Biochemist: The target is the uncharacterized 76.5 kDa protein in the phbC 3' region of Thiocystis violacea, possibly just one domain: RILILEQDASHAKKIASLLATIGMETLVVDDPMKILARMQAFRPNLVLMDLYLPGATGSELTTIIRDHDDFYGIPILFLSQEADLDKQLAALKAGGDGFIKKPVSREALIAAVEYRM

The starting binder is an antibody Fv: VH: EVQLVESGGGLVQPGGSLRLSCTASGFTVSSNWMSWVRQAPGKGLEYIGYIYSGGSTDYASWANGRFTISKDNTKNTVDLQMNSLRAEDTAVYYCARDKFGYYYAFDIWGQGTLVTVSS VL: ALVMTQSPSSLSASVGDRVTITCQASQNISSYLAWYQQKPGKVPKLLIYAASTLQSGVPSRFSGSGYGTDFTLTISSLQPEDVATYYCQQSYSLPPEYTFGGGTKVEIK

Predicted complex (target, then binder):
Amino acid sequence: RILILEQDASHAKKIASLLATIGMETLVVDDPMKILARMQAFRPNLVLMDLYLPGATGSELTTIIRDHDDFYGIPILFLSQEADLDKQLAALKAGGDGFIKKPVSREALIAAVEYRM
Amino acid sequence: EVQLVESGGGLVQPGGSLRLSCTASGFTVSSNWMSWVRQAPGKGLEYIGYIYSGGSTDYASWANGRFTISKDNTKNTVDLQMNSLRAEDTAVYYCARDKFGYYYAFDIWGQGTLVTVSS
Amino acid sequence: ALVMTQSPSSLSASVGDRVTITCQASQNISSYLAWYQQKPGKVPKLLIYAASTLQSGVPSRFSGSGYGTDFTLTISSLQPEDVATYYCQQSYSLPPEYTFGGGTKVEIK
Repeated sequence: RILILEQDASHAKKIASLLATIGMETLVVDDPMKILARMQAFRPNLVLMDLYLPGATGSELTTIIRDHDDFYGIPILFLSQEADLDKQLAALKAGGDGFIKKPVSREALIAAVEYRM
Repeated sequence: EVQLVESGGGLVQPGGSLRLSCTASGFTVSSNWMSWVRQAPGKGLEYIGYIYSGGSTDYASWANGRFTISKDNTKNTVDLQMNSLRAEDTAVYYCARDKFGYYYAFDIWGQGTLVTVSS
Repeated sequence: ALVMTQSPSSLSASVGDRVTITCQASQNISSYLAWYQQKPGKVPKLLIYAASTLQSGVPSRFSGSGYGTDFTLTISSLQPEDVATYYCQQSYSLPPEYTFGGGTKVEIK
């Protein structure tokens, strides 16, 4: 079960379709502020998250998830165009478990997701 | 400047209906959760419900069926429709912004609008 | 349903006193607890979020602590302008159904 937070709806759809081909169930979250409600209902095994989302950053979302007793242990993998190493490290310090810089091959994305599951 | 202004309060008879409006400035209701909270004279704060940025809603169980929250992203407003009003619904009604980065605390409150339900 | 119980319901203290207000949640709410101040005739004002984080512009004499079910708001040195009713509020419930404590009225002797 993979929860996807991606600003670009076309890219989110492509990611969801790709993961479905390897038997993973996905949910795309359209409002970052709904993340906890979606996690409660969907019960994901992994969160795949952009750093830059409407109304929130991936680091803010990560901090909230890590402070939540029900969700704090769920793996969070960032997928973002952010190239600045200091900003990538800040996301990991907020509690992320990995960072994938876009663009990424389909095979590399699958491998990264499978490794963290 | 971030601000919320409620309007539409007044005197209404029991069984009547009233529509309150909340106008936001300095931010967009399309990117935020908005809530209604009320306070009866001399009493505490009581949560009514919220509207998600995408327009779906949830309500406190006591408000179920009588109160409806809606919004208009082009006017940047959130409305509270109240039906079948009772004397115990007499209160100041606030709209408030639910701020994600504040762990969903209400960081901005309007000034409130008084609703009086009296025969 | 998640219930927030505040204690005391009211208190009187002298200027300069340390004031402690408690809030107890009926279930674990992690750190999803806010404190609000409502001065007489005014709208509520956010003081503290995430149990212990002070909102911008709030005097440093206010502090919050707690995790899980037991939370405390402390005013280290009560001032005349702190006369208000204080409310706790949980934001942990999913789907969201936020509940407030009953309030604590603080007065000057």

Where is the site?

Structural biologist: It spans target loop residues D30–K34, L53–A56 and H68–D70, plus helical residues including L36, L61, I64 and D67. All structures and binding changes here are computed, with none confirmed by measurement. Numbering is sequential along each chain; binder residues carry VH or VL, and the rest are the target's.

Biochemist: Is complex formation favoured or disfavoured by VH W33Y, in CDR-H1?

Structural biologist: The start has no reliable pose, so the tryptophan's contacts are unknown. Formation is predicted to be favoured, making this the parent for further substitutions. Tyrosine rests against D31 and M33, hydrogen-bonding to D31 and the M33 backbone. Its smaller ring and hydroxyl probably suit this partly polar loop.

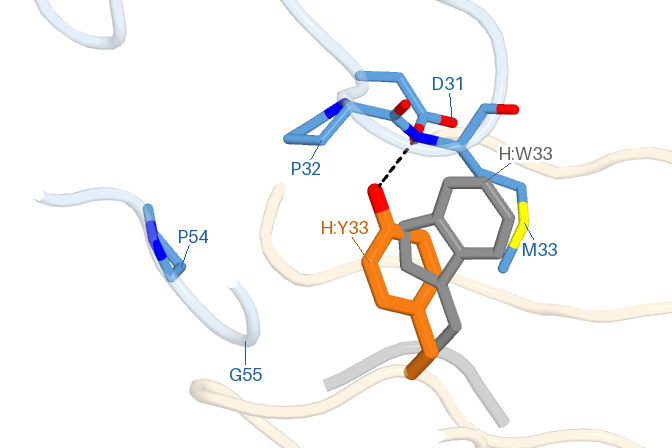
VH W33Y near target D31, P32, M33, P54 and G55, with the starting binder overlaid on the new pose (old side chain gray, new orange, target blue). Throughout, dashed lines are the polar contacts of just the one model drawn; only those that persist from model to model count as bonds in the text.

Biochemist: Would you estimate that VH Y33L improves, impairs or maintains binding?

Structural biologist: It replaces that same tyrosine against D31 and M33. It likely impairs binding greatly, so the parent stays. No dependable pose emerges, perhaps because leucine lacks the hydrogen-bonding hydroxyl.

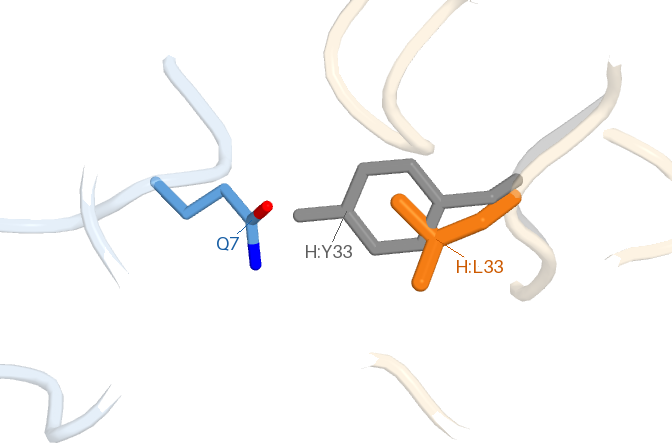
VH Y33L and target Q7, with the parent overlaid on the new pose.

Biochemist: Is VH Y103L, in CDR-H3, a help, a hindrance or neither?

Structural biologist: The tyrosine touches T63 and D67, hydrogen-bonding to the latter. Neither, by prediction, and the parent stays. Leucine contacts I64 and D67, and VL Y32 reaches D67, but VH S31 loses its backbone bond to G55 and VH S53 leaves P54. Gains and losses may cancel.

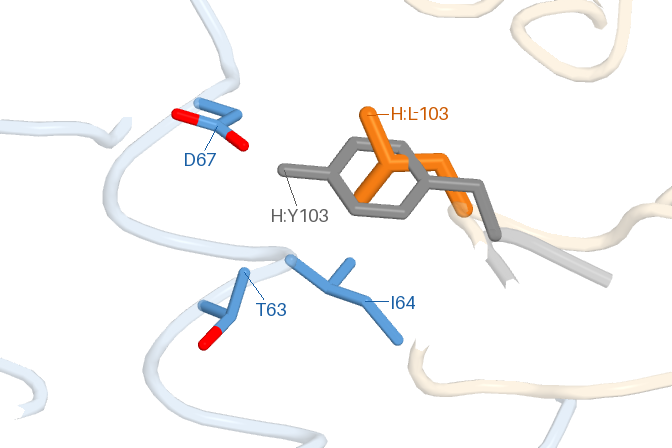
VH Y103L with target T63, I64 and D67.

Biochemist: With VH N32H, would the binder hold on more firmly?

Structural biologist: This CDR-H1 asparagine only grazes G55. No, probably less firmly in the prediction, so asparagine stays. Histidine also grazes G55, while VH S53 loses P54. These contacts offer no clear explanation.

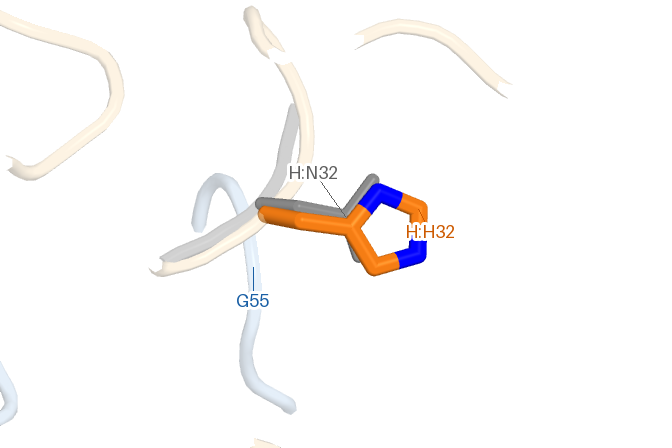
VH N32H with target G55.

Biochemist: Is binding enhanced by VH Y103F?

Structural biologist: This is again the tyrosine on T63 and D67. Yes, predicted binding is enhanced, and this design becomes the parent. Phenylalanine covers T63, I64 and D67, giving up the D67 hydrogen bond and the same G55 and P54 contacts elsewhere as leucine. A nonpolar ring may fit best because it spans T63 and I64, whereas tyrosine and leucine each miss one.

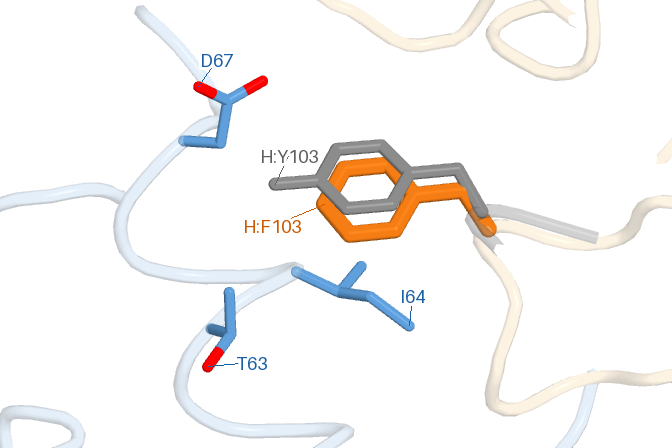
VH Y103F with target T63, I64 and D67.

Biochemist: Could VH Y50E, in CDR-H2, weaken the interaction?

Structural biologist: The tyrosine hydrogen-bonds to D31 and leans on M33. Yes, it is expected to weaken it sharply, and is dropped. The binder cannot be placed reliably. Glutamate removes the ring and may repel D31.

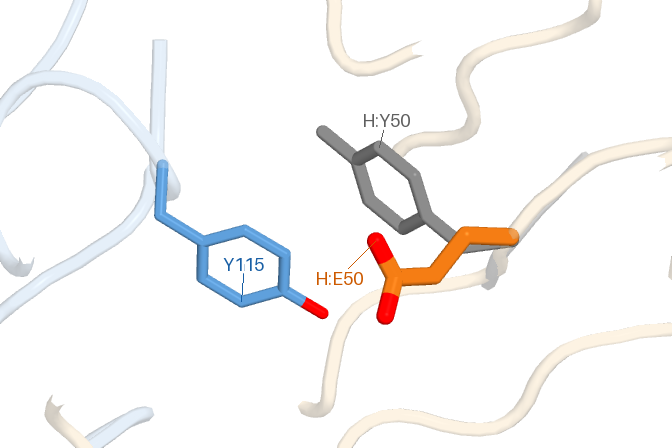
VH Y50E and target Y115, with the parent overlaid on the new pose.

Biochemist: Does VH K99D favour or disfavour the complex?

Structural biologist: This CDR-H3 lysine has no consistent target contact. The complex is strongly disfavoured in the model, with no trustworthy pose, so lysine stays. Contacts don't explain this, though reversing the charge might disturb the loop or repel the acidic site.

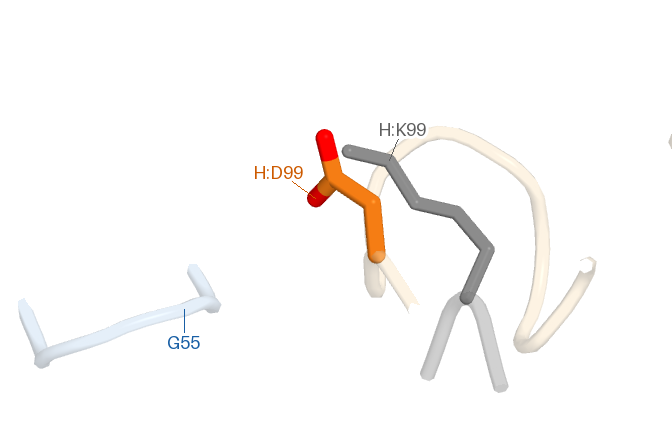
VH K99D with target G55.

Biochemist: What is your estimate for VL Y98H, in CDR-L3?

Structural biologist: The tyrosine just brushes M33. Histidine is predicted to impair binding severely and isn't kept. The pose becomes uncertain. So slight a contact hardly accounts for that; the tyrosine may instead support neighbouring binder loops.

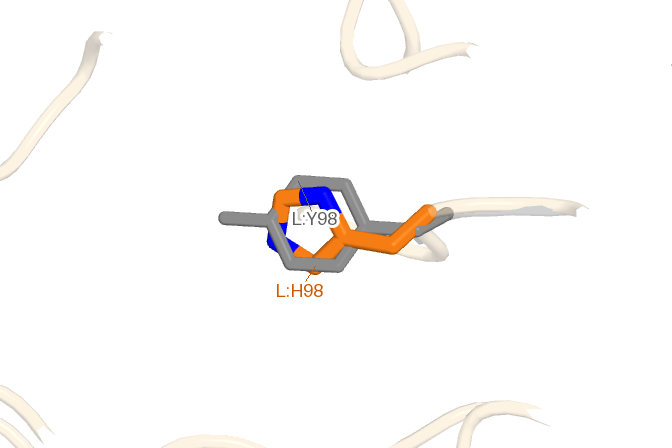
VL Y98H, with the parent overlaid on the new pose.

Biochemist: And your verdict on VH S31L: help, hindrance or neither?

Structural biologist: This CDR-H1 serine scarcely meets G55. Neither, really, as computed, so serine stays. Leucine's backbone bonds to that of G55 and VH S53 regains P54, while VH D98 loses M33 and VL Y32 loses L36. It looks like an even trade, with little role for the side chain.

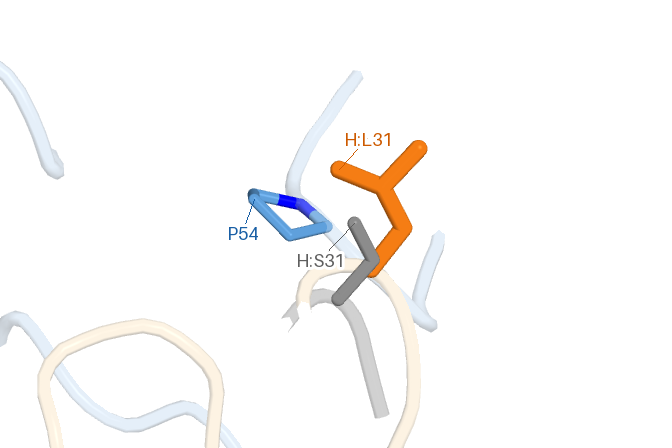
VH S31L with target P54.

Biochemist: Would VL Y98F give a firmer hold?

Structural biologist: We return to the tyrosine brushing M33. No, the modelled hold is far weaker, and the parent stays. There is no convincing pose. Since neither phenylalanine nor histidine substitutes, the hydroxyl at the ring's tip may matter, though target contacts don't show why.

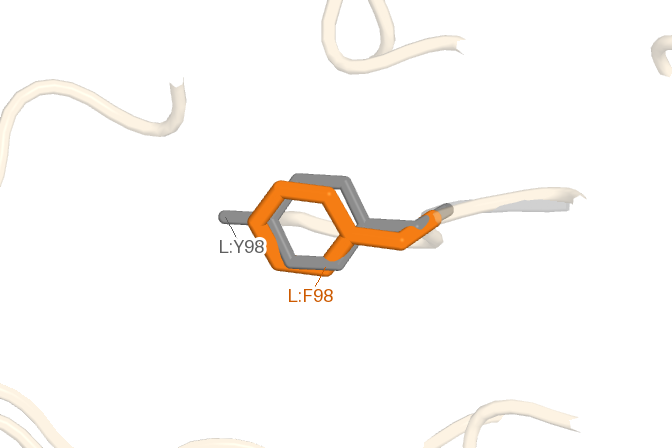
VL Y98F, with the parent overlaid on the new pose.

Biochemist: Does VH F100W, in CDR-H3, enhance binding?

Structural biologist: The phenylalanine sits among P32, M33, G55, A56 and L61. Yes, computed binding is enhanced, giving a new parent. Tryptophan retains those neighbours, adds L53 and P54, and hydrogen-bonds to the P54 backbone; VH D58 also reaches K34. The larger indole probably fills this hollow better while supplying an NH donor.

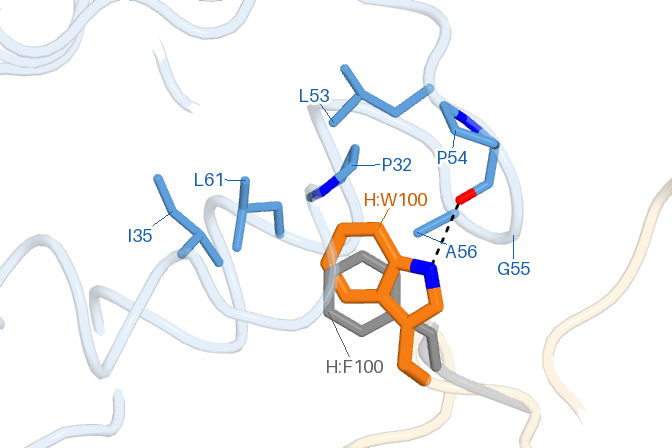
VH F100W with target P32, I35, L53, P54, G55, A56 and L61.

Biochemist: Could VH Y104M, in the same loop, weaken the interaction?

Structural biologist: The tyrosine lies against M33, L36 and I64 and hydrogen-bonds to the M33 backbone. Yes, the predicted weakening is large, so tyrosine stays. Methionine touches only M33, and the pose shifts. VH W100 loses P32 and M33, and VH D98 loses M33, although VH S31 gains G55 and VH Y52 gains D30 and a bond to P54. A flexible chain without a hydroxyl apparently cannot anchor this patch.

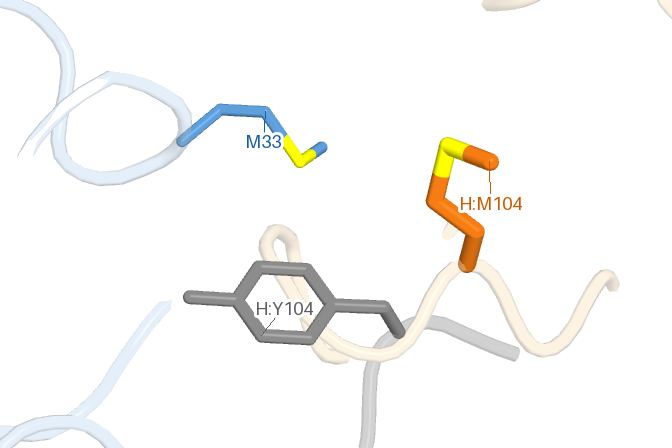
VH Y104M and target M33, with the parent overlaid on the new pose.

Biochemist: Is the complex favoured or disfavoured by VL S31T?

Structural biologist: This CDR-L1 serine hydrogen-bonds to D67 through both backbone and side chain. Strongly disfavoured, by prediction, so the parent stays. Threonine makes no lasting contact, and VH W100 loses L53, G55 and its P54 bond, despite gains at VH S31 and VH Y52. The extra methyl may spoil the close approach to D67.

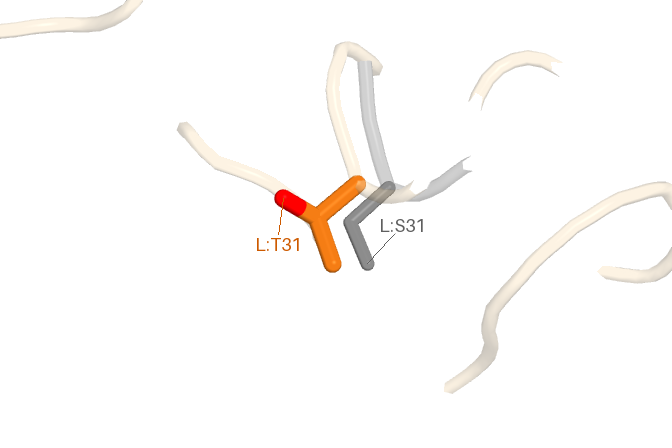
VL S31T, with the parent overlaid on the new pose.

Biochemist: Does VH Y50W improve, impair or maintain binding?

Structural biologist: That is the tyrosine contacting D31 and M33. Tryptophan is expected to impair binding greatly and isn't kept. No credible pose results. As glutamate also fares badly, the position seems to need tyrosine's particular size and hydroxyl.

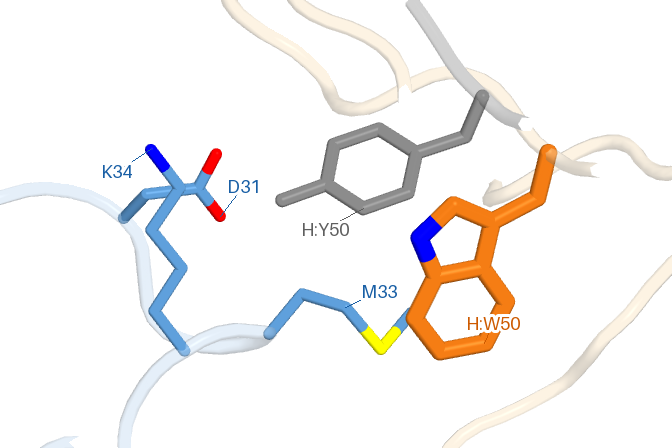
VH Y50W with target D31, M33 and K34.

Biochemist: Which design ranks highest overall?

Structural biologist: The one combining VH W33Y, VH Y103F and VH F100W. Its predicted binding is far better than the start's, with moderate confidence in the interface: VH: EVQLVESGGGLVQPGGSLRLSCTASGFTVSSNYMSWVRQAPGKGLEYIGYIYSGGSTDYASWANGRFTISKDNTKNTVDLQMNSLRAEDTAVYYCARDKWGYFYAFDIWGQGTLVTVSS VL: ALVMTQSPSSLSASVGDRVTITCQASQNISSYLAWYQQKPGKVPKLLIYAASTLQSGVPSRFSGSGYGTDFTLTISSLQPEDVATYYCQQSYSLPPEYTFGGGTKVEIK

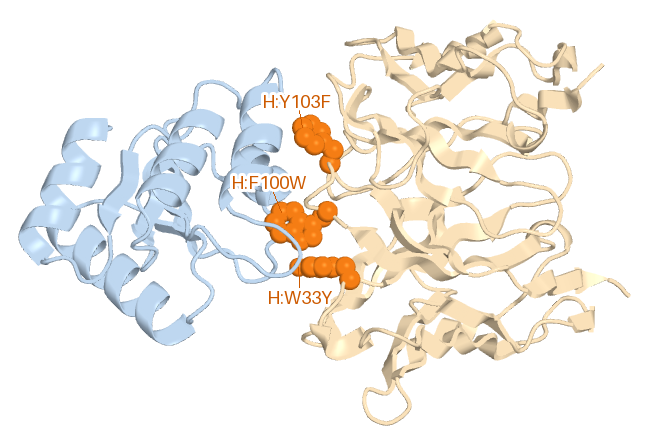
The whole final complex, with the target pale blue, the binder pale orange and side chains differing from the start as orange spheres.

Biochemist: So what does this target want from a binder?

Structural biologist: The predictions favour aromatic side chains matched to each patch. Tyrosines at VH 33 and VH 50 hydrogen-bond to D31 and flank M33, while VH Y104 bridges M33, L36 and I64. Tryptophan suits VH 100, between P32, P54 and L61, and phenylalanine suits VH 103, across T63 and I64. D67 prefers a small serine at VL 31.

The predictions argue against trading those tyrosines for aliphatic, acidic or bulkier residues where tried, and against branching at VL 31. They also favour retaining VH K99, VL Y98 and probably VH N32, despite how little of the target those residues touch.